Antibody Fv design against a DinB family protein

Our target is a DinB family protein from Flavobacterium.

Target sequence: MHTLASQLIAEITAFERQFHEGHISGFEVKSGESIWSKKEILGHLIDSARYNLERFTEIQYAENPYTVRQYNQDKQVKANQYQQRESSELLLLWSALNRQIAFIMQCQTTETLALPLLLPDGTTSDLRFLMTDYIHHIQHHLIEIRK

Starting antibody Fv, with each chain numbered sequentially: VH: QVQLQESGAELVRPGASVKLSCKASGYTYTDSAMNWVKQRPGQGLEWIGNIRLKHIRINYNQKFKDKATLTVDKSSNTAYIQLSSPTSEDSAVYYCTRNADGIQYWGQGTTLTVSA VL: DIQLTQSPALMSASPGEKVTMTCSASSSVAVIYWYQQKPRSSPKPWIYLTSNLASGVPARFSGSGSGTSYSLTISSMEAEDAATYYCQQNLVDGATFGGGTKLELK

Modelled complex:
């Protein structure tokens, strides 16, 4: 599990550097009303961090199995008005949430990683899967931002 | 209401690659997986693997890792399983399944016969 | 890999008899699914999330268990219940099926 936490910290650090060095072109460009800008993709990653930080903490004390709740991605991004926020403030928020997630990942044991959960479609999984999937989700969207 | 329509029965010679399809209708849920299950005549059920649709993620039963390739076409809501180098051991009914709201929906099955 | 062992592999029951079959997991699972299959038919969802009956399943069926030990029970056997029953653990990255219990009408 330390490997996942290290991967997450590496993703945070690399993106912070790229952002501060001005290597992200067209960050605020909005191509259409129904298409997220890169800034709004970062906003979606903030939403994902908020929901998953709650999931990673609640599962540790919830009744087994923990039920993962879905959220509406588009409505969350729209309601939060990310396109109108200062980009540096969004980066700070995203980074802070994910540093806390990385710390929680480091605190897991073989036993807590095996804590069971139900995914929204009714398939079963555990905390290890949920944390691994979270990293893949970040990597997927950071690729979109870097294009 | 989820419905899964599988492709028709296939008769192939050993070594001739074959691709089976499964089209989902009645419900489009991008955060679910399409699963494939094998059943040989008179035998039990074997999970082959699945493909998650939201961020295309594939999981294989280790037994089938070098035999099966799972793909999906999101625009047509159709999943595929391709079987490489089929032998008589691959003769079976192949089912696609999809979970929605805790219920696993099954296709009608596609019979594959591999003959010399 | 979580292995599921169903017992018995084959059993028979007369109409009206209580039937119980088991599904044992090699390590703890959160829930078990059950399927009914008749010859030349696809498996049908029968019990989901350990104890919930799928649509159209008669009330004489029930499911129970936790951890590594699960069961399917028919309170009173009927002729239409003759079939093969499979249990499944449904991990998103490694689902497995039990070997099946074939239930015959005696």
């Amino acid at each position: 599990m330390h490997t996942l936490a290290s991967q997450l910290i590496a993703e945070i650090t690399a993106f912070e550097r790229q952002f501060h060095e001005g290597h992200i072109s067209g960050f605020e460009v909005k191509s259409g009303e129904s298409i997220w800008s890169k800034k709004e993709i970062l906003g979606h990653l903030i939403d994902s961090a908020r929901y998953n930080l709650e999931r990673f903490t609640e599962i540790q004390y919830a009744e087994n199995p923990y039920t993962v709740r879905q959220y509406n991605q588009d409505k969350q991004v729209k309601a939060n008005q990310y396109q109108q926020r200062e980009s540096s403030e969004l980066l700070l928020l995203w980074s802070a949430l994910n540093r806390q997630i990385a710390f929680i990942m480091q605190c897991q044991t073989t036993e807590t990683l095996a804590l069971p959960l139900l995914l929204p479609d009714g398939t079963t999984s555990d905390l290890r899967f949920l944390m691994t999937d979270y990293i893949h989700h970040i990597q997927h969207h950071l690729i979109e931002i870097r294009k | 209401q989820v419905q899964l329509q599988e492709s028709g029965a296939e008769l192939v010679r050993p070594g001739a690659s074959v691709k089976l399809s499964c089209k989902a209708s009645g419900y489009t849920y991008t955060d679910s997986a399409m699963n494939w299950v094998k059943q040989r005549p008179g035998q039990g059920l074997e999970w082959i693997g699945n493909i998650r649709l939201k961020h295309i993620r594939i999981n294989y039963n280790q037994k089938f890792k070098d035999k099966a390739t799972l793909t999906v076409d999101k625009s047509s809501n159709t999943a595929y399983i391709q079987l490489s180098s089929p032998t008589s051991e691959d003769s079976a009914v192949y089912y696609c399944t999809r979970n929605a709201d805790g219920i696993q929906y099954w296709g009608q099955g596609t019979t594959l016969t591999v003959s010399a | 890999d979580i292995q599921l062992t169903q017992s018995p592999a084959l059993m028979s029951a007369s109409p009206g008899e209580k039937v119980t079959m088991t599904c044992s997991a090699s390590s703890s699972v959160a829930v078990i699914y059950w399927y009914q299959q008749k010859p030349r038919s696809s498996p049908k969802p029968w019990i989901y999330l350990t104890s919930n009956l799928a649509s159209g399943v008669p009330a004489r069926f029930s499911g129970s268990g936790s951890g590594t030990s699960y069961s399917l029970t028919i309170s009173s056997m009927e002729a239409e219940d003759a079939a093969t029953y499979y249990c499944q653990q449904n991990l998103v990255d490694g689902a497995t099926f039990g070997g099946g219990t074939k239930l015959e009408l005696k």

Every structure and every effect on binding described here is a computational prediction, and none has been measured.

We begin with H:H55→Y in CDR-H2, and the modelled interface improves. The prefixes H: and L: mark the antibody's heavy and light chains, and residues without a prefix belong to the target. The original histidine rests against H140, on a target helix, while the tyrosine lies against both H140 and H137. Its larger aromatic ring probably covers this histidine-rich surface more fully. We keep the replacement, and this variant becomes the working design, the best so far and the basis for the next comparison.

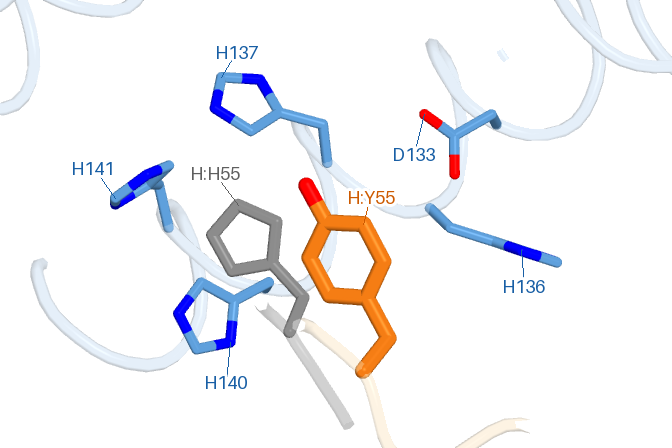
H:H55→Y beside D133, H136, H137, H140 and H141, with the old side chain in gray, the new one in orange and the target's residues in blue. These views use one predicted model apiece and draw its polar contacts as dashes; the text goes by what most predictions agree on, which may be fewer bonds.

Next we pair H:Y55→S with L:L91→I in CDR-L3, and the combination is predicted to be damaging. In the working design, the tyrosine covers H137 and H140, while the leucine touches T124 on a target strand and hydrogen-bonds to it through its own backbone. The variant cannot be placed reliably on the target, so we have no new contacts to inspect. Serine gives up the ring, and isoleucine moves a branch closer to the backbone. Either could matter, and we keep neither.

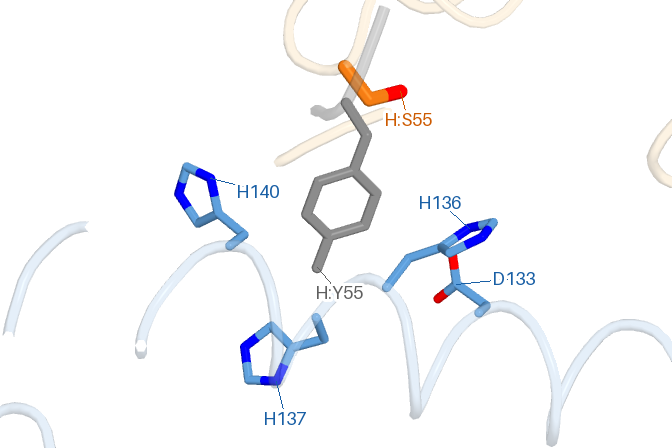
H:Y55→S, with the variant laid onto the earlier design's pose, near D133, H136, H137 and H140.

With L:N90→H, also in CDR-L3, the modelled interface improves. The asparagine hydrogen-bonds to the backbone of G122 and T124. Histidine gives up those side-chain bonds, but still sits against T123 and preserves the backbone-to-backbone hydrogen bond with T124. Meanwhile H:N99 trades its packing against T123 for a hydrogen bond to the backbone of D121. The benefit may come from the ring's fit against T123 or from that adjustment in the heavy chain. L:H90 joins the working design.

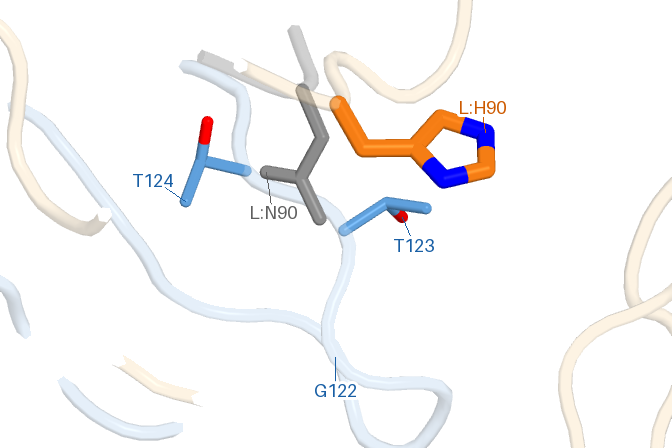
L:N90→H with target residues G122, T123 and T124.

Now we combine H:Y55→N with H:N99→Q in CDR-H3, and the modelled interface deteriorates sharply. No dependable arrangement of the complex emerges, so we can reason only from what the old residues do. Asparagine lacks the broad face that H:Y55 offers to H137 and H140. Glutamine keeps the amide of H:N99 but carries it one carbon farther out, which could spoil its fit and hydrogen bond at D121. We cannot separate these effects, and the working design stays as it is.

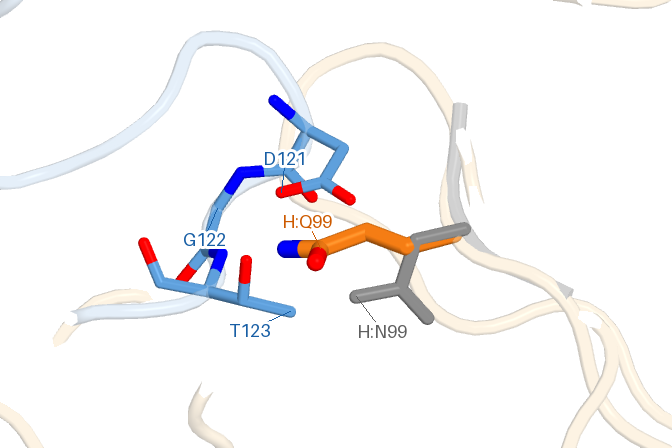
H:N99→Q, with the variant superposed on the earlier design's pose, near D121, G122 and T123.

The next step makes neighbouring replacements in CDR-L3, L:L91→F and L:V92→I, and is predicted to be severely damaging. The leucine touches only T124, whereas phenylalanine extends to S125 and D126. Isoleucine retains the valine's packing against L119, S125 and F129, keeps its backbone bond with T124, and also reaches T123. Elsewhere, however, L:H90 loses its backbone bond with T124, and H:N99 switches its hydrogen bond from D121 to T123. One reading is that the added bulk disturbs how the loop lies along the target strand. Both replacements are dropped.

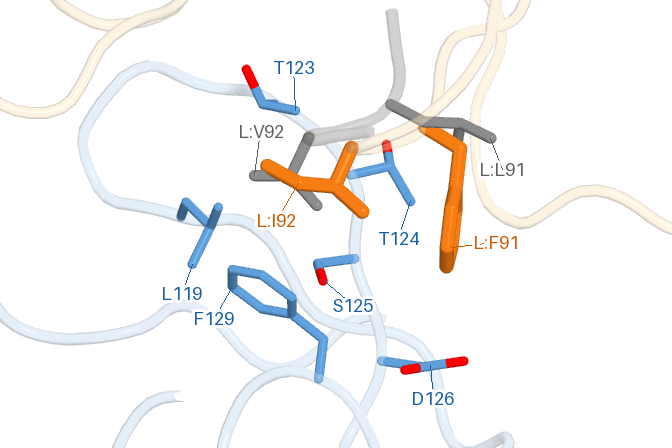
L:L91→F and L:V92→I among L119, T123, T124, S125, D126 and F129.

We then try H:K54→E in CDR-H2 together with L:A30→L in CDR-L1, a pair predicted to be advantageous. The lysine only grazes Q73 and H137, while the glutamate settles against H140, and its neighbour H:Y55 gains a hydrogen bond to D133. On the light chain, alanine reaches only P65, but leucine spans P65, P116 and T124. Proline rings offer a nonpolar surface that should suit a longer hydrocarbon side chain. Either site could supply the gain, and we carry both replacements forward.

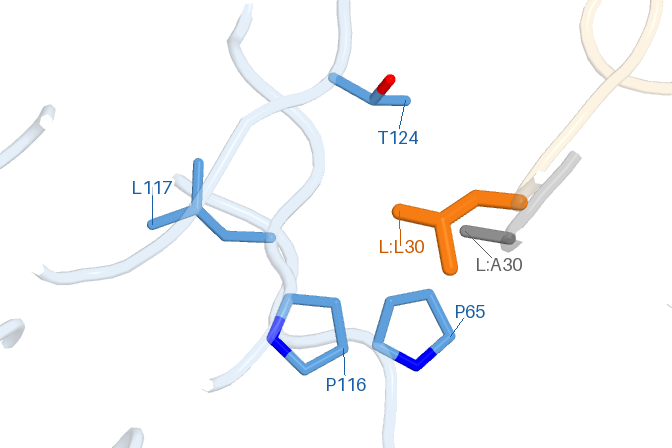
L:A30→L with target residues P65, P116, L117 and T124.

Back in CDR-L3, we make L:H90→Y, and the modelled interface deteriorates. Tyrosine has the same contacts as histidine, resting on T123 and pairing its backbone with T124. The visible difference lies elsewhere, where H:Y55 stops packing against H136. The larger ring may be harder to accommodate, but the local contacts do not explain the result. We retain the histidine.

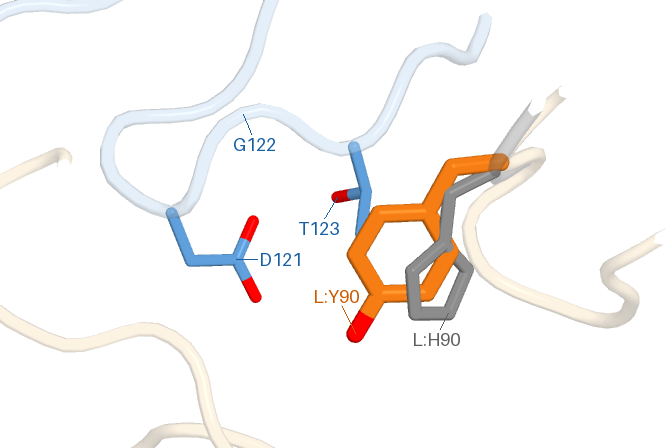
L:H90→Y beside D121, G122 and T123.

Making H:D31→S in CDR-H1 along with L:L91→T is predicted to be damaging. Neither aspartate nor serine at H:31 has a stable contact with the target. At L:91, the leucine's packing against T124 gives way to a threonine that merely brushes T123 and T124. The shorter, more polar side chain is a plausible cause, although this step does not isolate it. The pair is set aside.

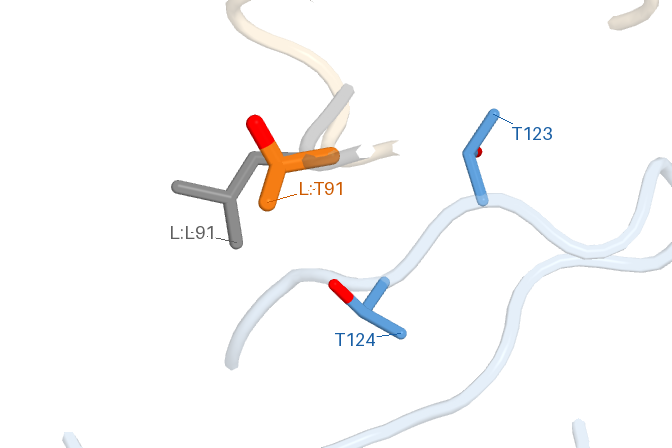
L:L91→T next to T123 and T124.

With H:A33→P, also in CDR-H1, the modelled interface is essentially unchanged. Alanine makes no lasting contact, and proline only skims D121. Next door, H:S32 gains a hydrogen bond to D121, while H:Y55 loses its packing against H136. These shifts may offset each other, or may simply matter little. With no clear gain, the working design keeps its alanine.

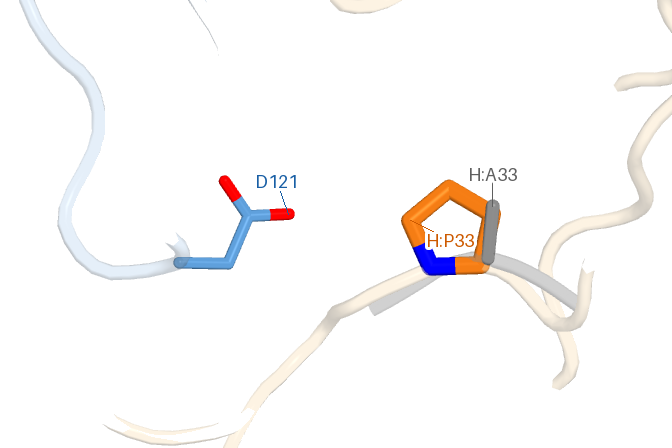
H:A33→P with target residue D121.

In CDR-H3, H:D101→E is predicted to be tolerated, with no clear gain or loss. Both side chains make only glancing contact with P120, in a target loop. Keeping the charge and adding a carbon at the fringe of the interface apparently gives the target little new to engage. We stay with aspartate.

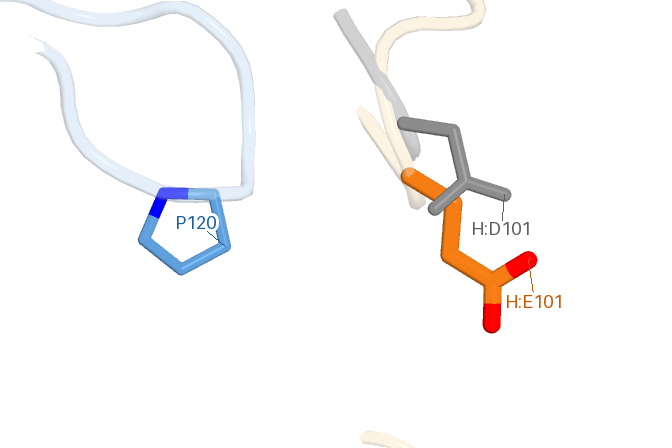
H:D101→E with target residue P120.

Now we make L:L91→Y on its own, and the modelled interface deteriorates markedly. Tyrosine keeps the leucine's contact with T124, extends to S125 and hydrogen-bonds to D126. Elsewhere, L:V31 gains packing against L118, and H:Y55 loses it against H136. Those contacts hardly account for so large a setback. Still, phenylalanine here was also part of a strongly unfavourable step, which suggests that this position accommodates an aromatic ring poorly. Leucine remains in the working design.

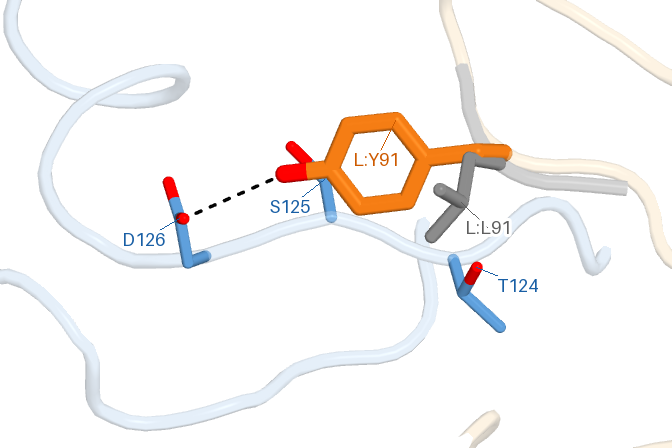
L:L91→Y alongside T124, S125 and D126.

We next revisit H:D31→S, this time with L:Y33→N in CDR-L1, and the modelled interface improves. Position H:31 again has no stable contact before or after. The tyrosine at L:33 hydrogen-bonds to the backbone of G122, and asparagine loses that bond without forming a lasting contact of its own. So the contacts leave the gain unexplained. A smaller residue might let nearby loops settle differently, but neither replacement is tested alone, and the serine may contribute too. Both enter the working design.

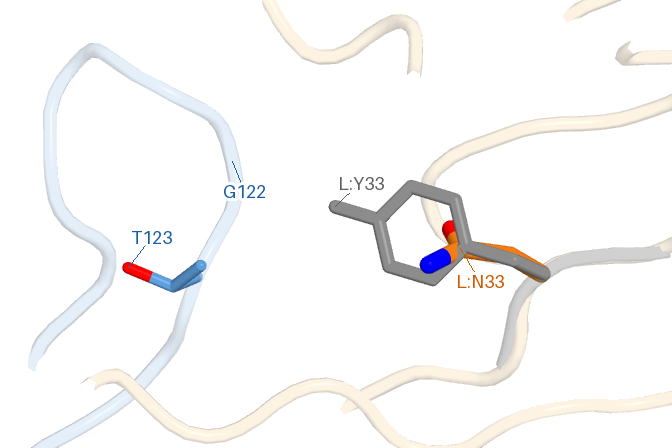
L:Y33→N with target residues G122 and T123.

Combining H:E54→Q with L:V31→Y in CDR-L1 is predicted to be highly damaging. By now the glutamate has only faint contact with H137, H140 and H141, and the valine just brushes T124. The variant has no trustworthy placement on the target. Removing a negative charge near the histidines could matter, as could crowding from a large ring in place of valine, but both ideas are conjecture. We adopt neither replacement.

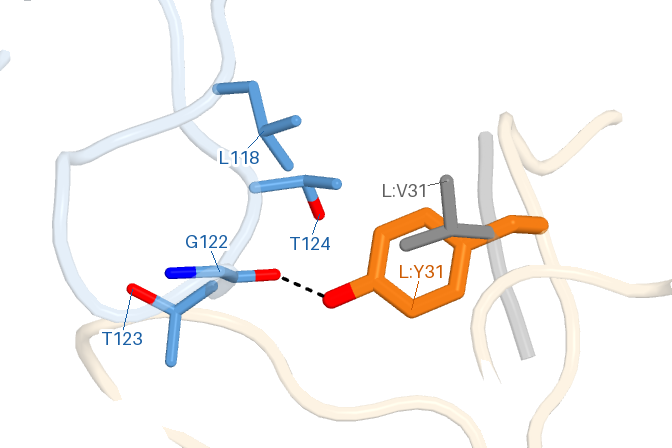
L:V31→Y with L118, G122, T123 and T124.

Returning to CDR-H1 with H:A33→Y, we find that the modelled interface holds about level. Where alanine has no steady partner, tyrosine just reaches F129. H:R57 gains packing against H136 and H:G102 gains a backbone-to-backbone hydrogen bond with D121, while H:S32 loses its packing against D121. Since alanine, proline and tyrosine all fare similarly, this side chain probably contributes little. The alanine stays.

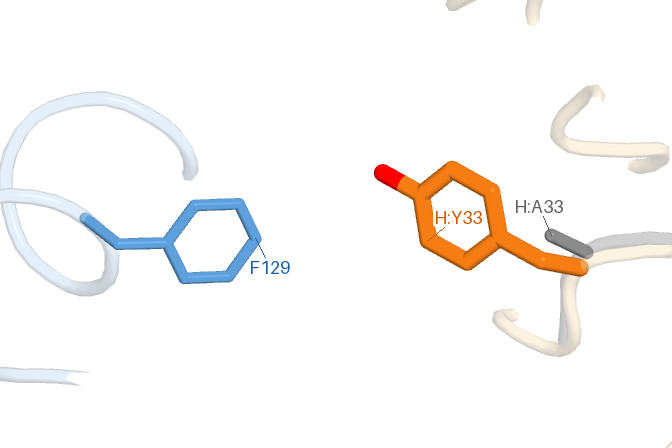
H:A33→Y with target residue F129.

In CDR-L1 we try L:L30→E, which is predicted to be damaging. Glutamate still lies against P65 and P116 but loses the leucine's contact with T124, and H:Y55 again stops packing against H136. A carboxylate is costly to shield from water, and prolines offer it no hydrogen-bond donor, so leucine is probably the better match for this patch. We keep the leucine.

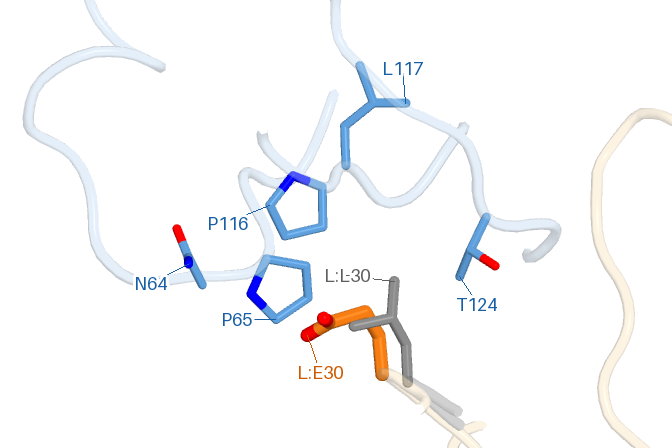
L:L30→E among N64, P65, P116, L117 and T124.

The best design overall is therefore the working design that carries H:D31→S, H:K54→E, H:H55→Y, L:A30→L, L:Y33→N and L:N90→H. Its modelled interface is greatly improved over the start, although confidence in that interface is only moderate.

Final sequence: VH: QVQLQESGAELVRPGASVKLSCKASGYTYTSSAMNWVKQRPGQGLEWIGNIRLEYIRINYNQKFKDKATLTVDKSSNTAYIQLSSPTSEDSAVYYCTRNADGIQYWGQGTTLTVSA VL: DIQLTQSPALMSASPGEKVTMTCSASSSVLVINWYQQKPRSSPKPWIYLTSNLASGVPARFSGSGSGTSYSLTISSMEAEDAATYYCQQHLVDGATFGGGTKLELK

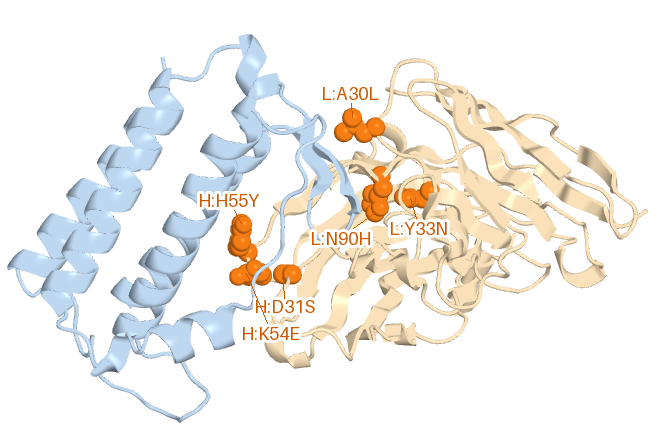
The whole final complex, with the target in pale blue, the binder in pale orange and the side chains that differ from the start as orange spheres.

So what does this target want from a binder? Along its helix, the predictions favour tyrosine at H:55, with its ring against H136, H137 and H140 and a hydrogen bond to D133. Beside it, H:R52 forms a salt bridge with D133 and H:R57 hydrogen-bonds to H136, though neither arginine is varied here. In the target loop, D121 is met by the small polar residues H:S32 and H:N99.

Along the strand, the predictions favour a CDR-L3 whose backbone pairs with T124, with histidine at L:90 against T123, leucine at L:91 against T124, and valine at L:92 against L119, S125 and F129. The patch at P65 and P116 suits a nonpolar side chain such as leucine at L:30. Glutamate at H:54, serine at H:31 and asparagine at L:33 belong to the favoured design, but their individual worth is unresolved.

The predictions argue directly against tyrosine at L:90 or L:91 and glutamate at L:30. Paired replacements add more tentative warnings, notably against small polar residues at H:55, other substitutes for leucine at L:91, and extra bulk at H:99, L:31 or L:92. Above all, they favour side chains that fit the existing arrangement, since extra contacts alone do not reliably improve this modelled interface.